Student: The site on this S24/S26 family peptidase from Bacteroides mixes greasy side chains with charged ones across helices and strands. How can a minibinder cover the first kind without burying the second unpaired?

The target sequence: MTNEIEQLSEQLYFSDIEKLVSAGHSVKIPIQGNSMYPFLIDGRDRVSIKEAGNISKGDIILIKTEEDQYILHRVYNIRHEKYILMGDRNLHIMEVCMKKNIIGKVYEIERNGKKINPYSFSEKIKATVWRTLRPVRRYLINLLSVINDDLKKEN

The starting binder: SHLMEIVEETRRGNRREVRRYAPDGSASVEMIVEPNDEGWLVRTFVYVHGEAVARREIQVPIN

Predicted structure:
Amino acid sequence: MTNEIEQLSEQLYFSDIEKLVSAGHSVKIPIQGNSMYPFLIDGRDRVSIKEAGNISKGDIILIKTEEDQYILHRVYNIRHEKYILMGDRNLHIMEVCMKKNIIGKVYEIERNGKKINPYSFSEKIKATVWRTLRPVRRYLINLLSVINDDLKKEN
Amino acid sequence: SHLMEIVEETRRGNRREVRRYAPDGSASVEMIVEPNDEGWLVRTFVYVHGEAVARREIQVPIN
């Protein structure tokens, strides 16, 4: 009952986002959850989303699955007309979608009042390196988590 | 879905509030639409048994 209402609320929220983007608006929303850690962090980052247009490997996109779940993940590969997605924190789990499932593409990140282009040269290099280091990703995540915790304690 | 039957709408200037209530009174959803420096801000608050369980936000910039 409580869980059902929260799920309905989430579906209405993303349905509104989908309607706004399909009508030609862009929307800015806070990041919720950590599936895109370390590139997008809950409580730190907001993302701006608009109609996707052309999609390339490394793009961050919002999709609606056939099971009516909303997922914001990175394009890992494109094969024919299938888009293979993975969260930056994930080690093995992938999502597959078609273009019809794509709601929009992230075009800007807001972090601490600053605007970041997720597809700038430096950001593309970081994302490509992260994707290439997938076999050791769990180790990198653990290391980053320890470093971030030490920085918080020093403040 | 027909989980939310009772709807209240209040408008004061450029601010709109829409509240939806579950028929048994166990839950409500409040949506507030208002302007800010970046455009339109849409905030949604979900209450279950009087307690806030979710807060969601969509900023719609003026192009």

Tutor: We can follow edits to the binder and see. All structures here are predicted, and each effect comes from comparing computed interfaces, not from measurement. Initially, the binder's third strand pairs with the backbone of target K28, while binder I58 lies against target Y13, I17, V27 and I29.

Student: What happens with E38D and R56F?

Tutor: The pair is predicted to weaken binding. Binder loop residue E38 has a salt bridge to target K28, and binder R56, on the third strand, hydrogen-bonds to target S9 and Q32. Aspartate has less reach and phenylalanine cannot form those hydrogen bonds, but the mutant cannot be placed reliably, so this is conjecture.

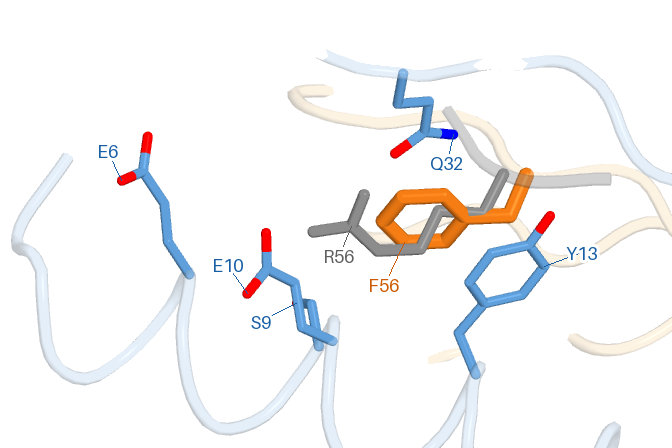
R56F near target E6, S9, E10, Y13 and Q32, with the old side chain gray, the new one orange and the target blue. Dashes in these pictures mark polar contacts in a single prediction; the text follows the consensus of the predictions, so the two can differ.

Student: And G13R with E51D?

Tutor: Predicted binding is essentially unchanged. Neither position 13, in the first helix, nor 51, in the third strand, holds a contact before or after. The start remains the working design.

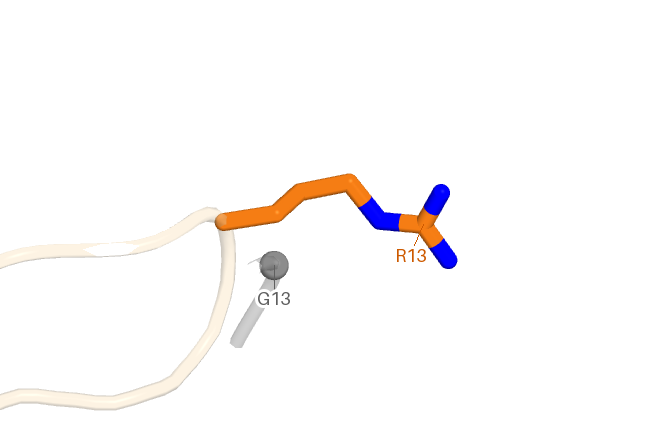
G13R, with no target residue near enough to draw.

Student: What about T10I and P61L?

Tutor: This mutant is expected to be a much stronger binder and becomes the working design. Proline, at the end of the third strand, only grazes target S26 and V27. Leucine rests against target S26 and K28 and forms a backbone hydrogen bond with S26, plausibly because it has the amide hydrogen that proline lacks. Helix position 10 has no lasting contact either way, though the edits are not tested separately.

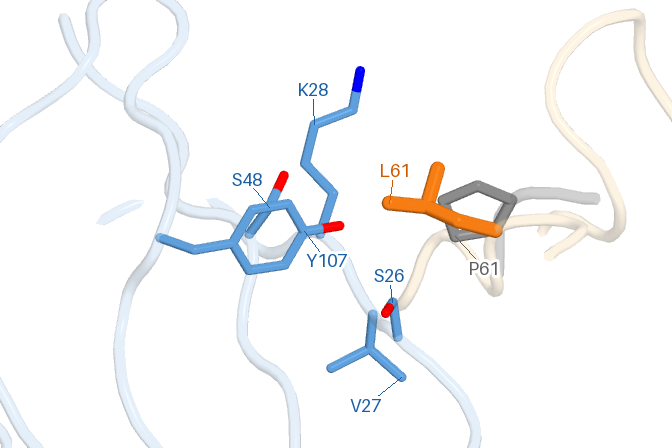
P61L with target S26, V27, K28, S48 and Y107.

Student: How do I6D and Y47F compare with that?

Tutor: They leave predicted binding about level and are not kept. Position 6 in the helix and 47 in the second strand make no steady contact in either design.

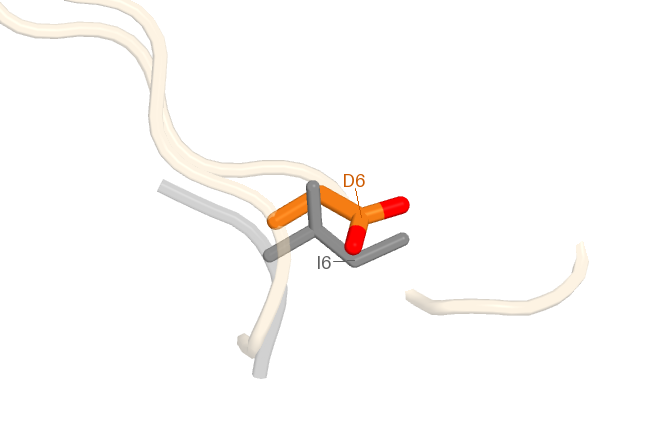
I6D, with no target residue within drawing range.

Student: What do R56Y and L61P do?

Tutor: They are predicted to weaken binding. Tyrosine keeps arginine's hydrogen bond to target S9 and adds one to the backbone of target E10. Proline, however, gives up the backbone bond to target S26, which seems the likelier cause.

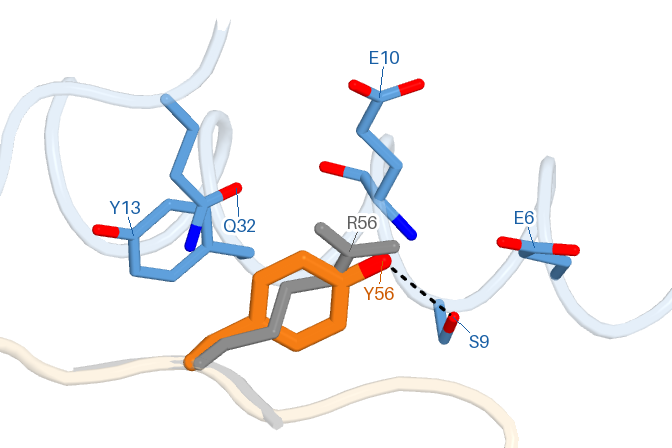
R56Y with target E6, S9, E10, Y13 and Q32.

Student: And R56E with E57D?

Tutor: Little change in binding is expected, so the working design stands. Binder E56 hydrogen-bonds to target Q32 instead of S9, and the shorter D57 loses glutamate's salt bridge to target R46. The binder also shifts, pairing its R20 with target D16, which may compensate.

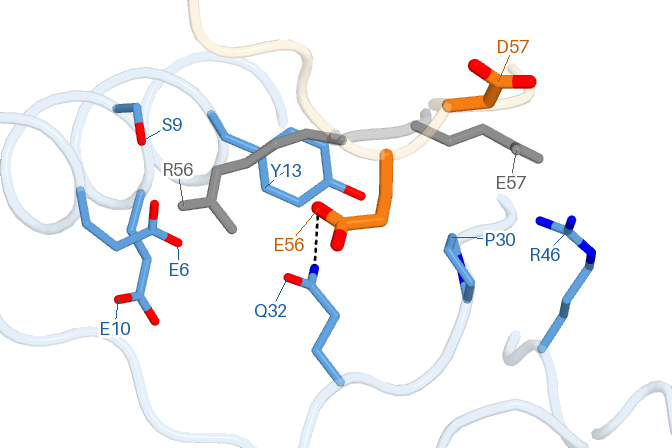
R56E and E57D with target E6, S9, E10, Y13, P30, Q32 and R46.

Student: What about V46L and E57F?

Tutor: A weaker binder is expected. On the second strand, leucine meets target I5 and S9 more fully than valine does. Phenylalanine keeps the backbone hydrogen bond to target Y13 but lies against target R46 without balancing its charge. The lost salt bridge may outweigh the added packing.

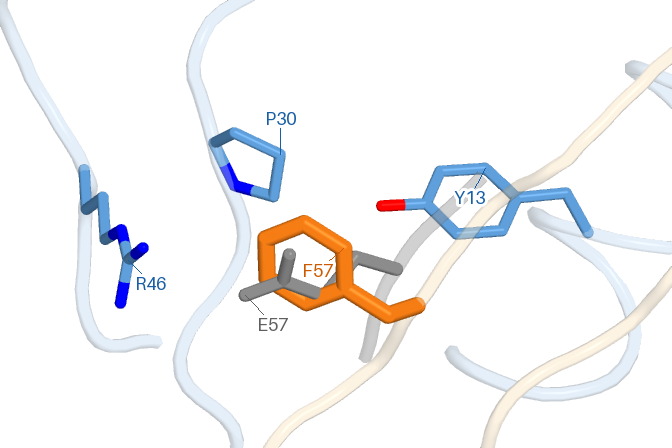
E57F with target Y13, P30 and R46.

Student: And S1N with V46A?

Tutor: Modelled binding stays about the same, and neither is retained. Position 1 loses a faint contact with target L8, while alanine, like valine, merely brushes target I5 and S9.

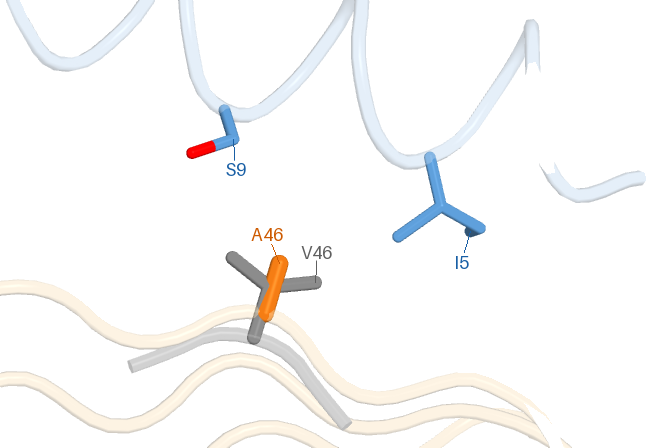
V46A with target I5 and S9.

Student: How do R56Q and I58V fare?

Tutor: Together they are predicted to weaken binding. Glutamine bonds to the backbone of target S9 and stays against Y13, but loses target E10. Valine reaches the same hydrophobic target residues as isoleucine, though with one carbon less it may fill the space poorly. Either edit could be responsible.

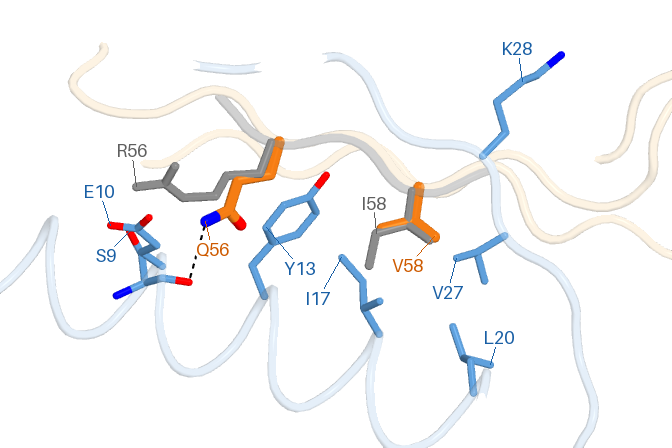
I58V and R56Q with target S9, E10, Y13, I17, L20, V27 and K28.

Student: And R56H with I58S?

Tutor: This is also expected to be a weaker binder. Histidine preserves arginine's contacts with target S9, E10 and Y13. Small, polar serine loses target I17 and only skims Y13, V27 and I29, so poorer hydrophobic packing is the probable cause.

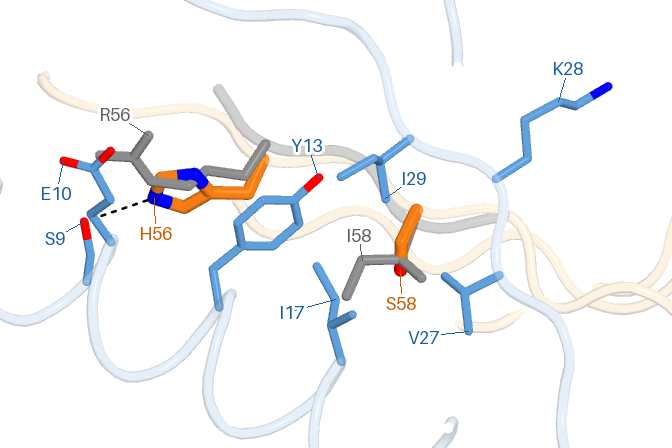
R56H and I58S with target S9, E10, Y13, I17, V27, K28 and I29.

Student: What about D24N and I58T?

Tutor: They are predicted to weaken binding greatly. Loop position 24 has no stable contact in either form. Threonine keeps target V27 and I29 but loses Y13 and I17, and brings a hydroxyl into a greasy patch. All the replacements at 58 fit a preference for isoleucine's nonpolar bulk, although the contacts do not explain why this mutant suffers more than the serine one.

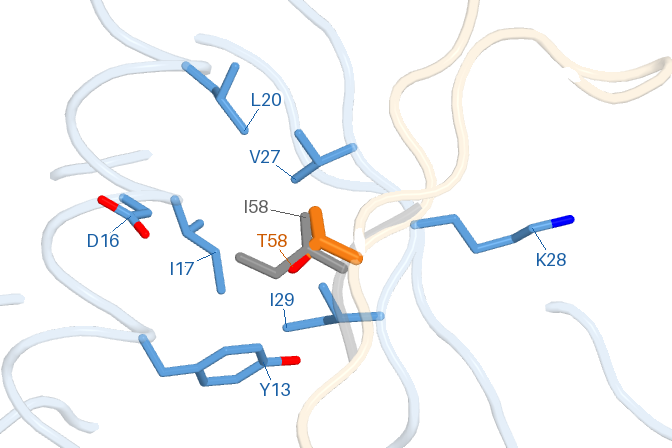
I58T with target Y13, D16, I17, L20, V27, K28 and I29.

Student: And E57A with L61V?

Tutor: A much weaker binder is expected. Valine retains leucine's contacts with target S26 and K28, including the backbone bond. With alanine, the salt bridge to target R46 and the backbone hydrogen bond to target Y13 disappear, and contact with target P30 fades. That points toward position 57 without clearing valine.

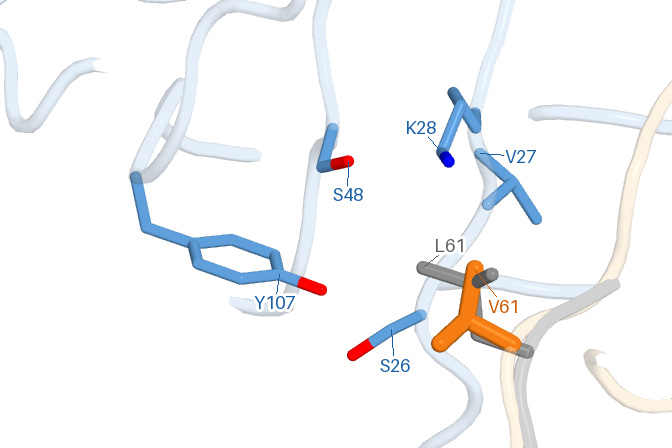
L61V with target S26, V27, K28, S48 and Y107.

Student: What happens when G13R and Y47F are combined?

Tutor: The combination is predicted to strengthen binding greatly and becomes the working design. Arginine hydrogen-bonds to target S15, where glycine has no partner. More of the helix engages too: binder L3 meets target H25, and binder I10 meets target D16 and L20. Position 47 still has no steady contact.

Both edits appear earlier in neutral mutants, so context seems to matter. Perhaps R13 needs I10 nearby, or F47 helps indirectly, but neither can take sole credit.

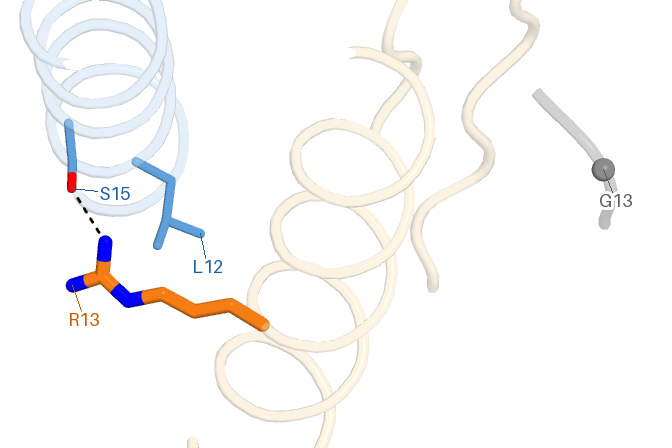
G13R with target L12 and S15, the old binder superimposed on the new pose.

Student: From there, what do I10V and V60F do?

Tutor: They are predicted to weaken binding sharply. The smaller valine loses target D16 and L20, and binder R13 loses its bond to target S15. On the third strand, phenylalanine touches target L20 and H25 as valine does, but its bulk may crowd the binder helix, which shares those partners.

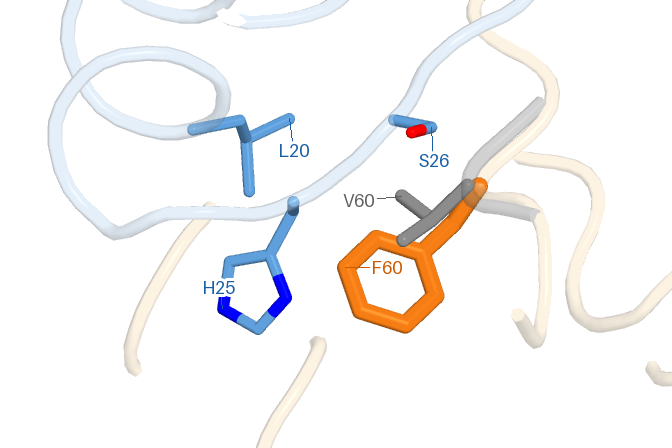
V60F with target L20, H25 and S26.

Student: And I6L with R13S?

Tutor: This mutant is expected to be a far weaker binder. Leucine loses isoleucine's contact with target L20, and serine loses arginine's bond to target S15. The binder moves, and its I10 leaves target D16 and L20. Seating the helix may depend on shape at 6, reach at 13, or both.

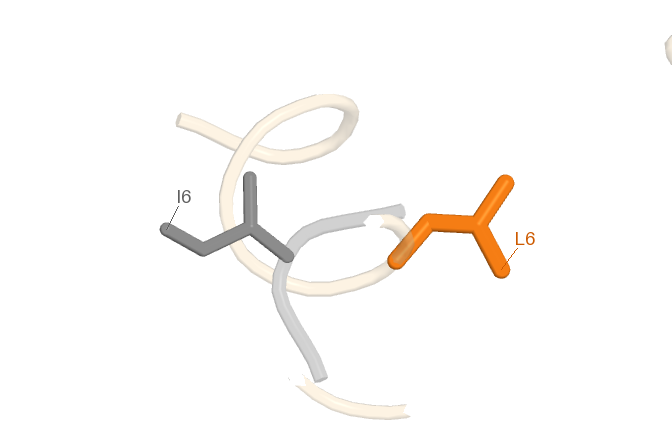
I6L, with the old binder superimposed on the new pose and no target residue near enough to draw.

Student: What about E17Y and V53I?

Tutor: A large weakening of binding is predicted. In the helix, glutamate lies against target L12, a contact that tyrosine does not keep. On the third strand, isoleucine adds target I5 and E6 to valine's contact with T2. Yet the binder shifts and its L3 and I10 lose their partners, suggesting that the local gain cannot make up for an unseated helix.

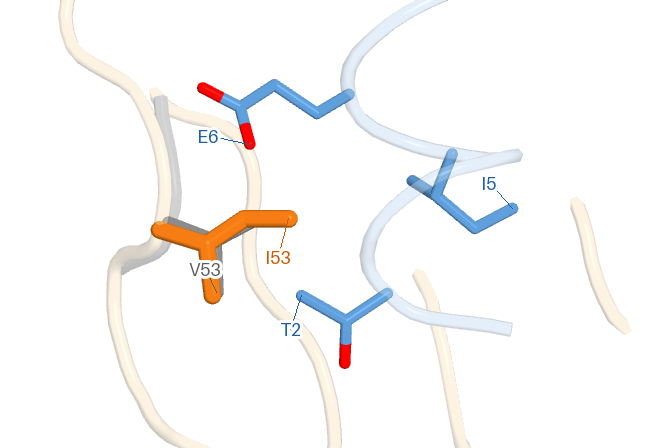
V53I with target T2, I5 and E6.

Student: Which design is best overall?

Tutor: The one carrying T10I, G13R, Y47F and P61L, which is expected to be a much stronger binder than the start and has a confidently modelled interface.

Its sequence: SHLMEIVEEIRRRNRREVRRYAPDGSASVEMIVEPNDEGWLVRTFVFVHGEAVARREIQVLIN

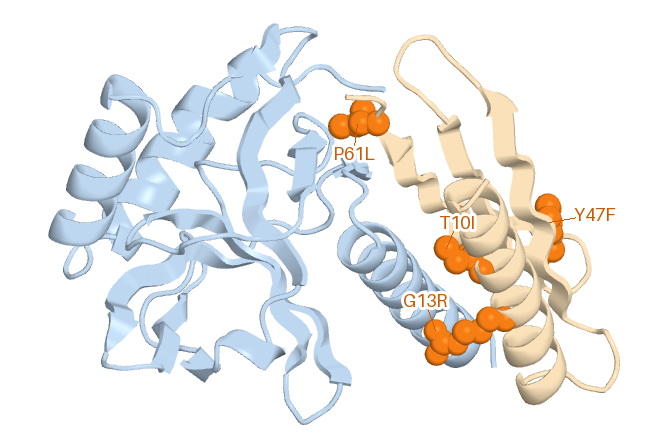
The final complex, with the target pale blue, the binder pale orange and side chains that differ from the start as orange spheres.

Student: So what does this target want from a binder?

Tutor: The predictions favor a strand and a helix working together. On the strand, binder Q59 and L61 pair with the backbone of target K28 and S26. Isoleucine at 58 fills the patch around target Y13, I17, V27 and I29, glutamate at 57 reaches target R46, and a compact valine at 60 sits by target L20 and H25. Arginine at 56 supplies hydrogen bonds, though its positive charge appears dispensable.

On the helix, they favor isoleucines at 6 and 10 against target L20, arginine at 13 reaching target S15, and glutamate at 17 alongside target L12. With the caution that every edit comes in a pair, they argue against proline at 61, smaller or polar residues at 58, nonpolar residues at 57, and changes in size or shape that dislodge the helix.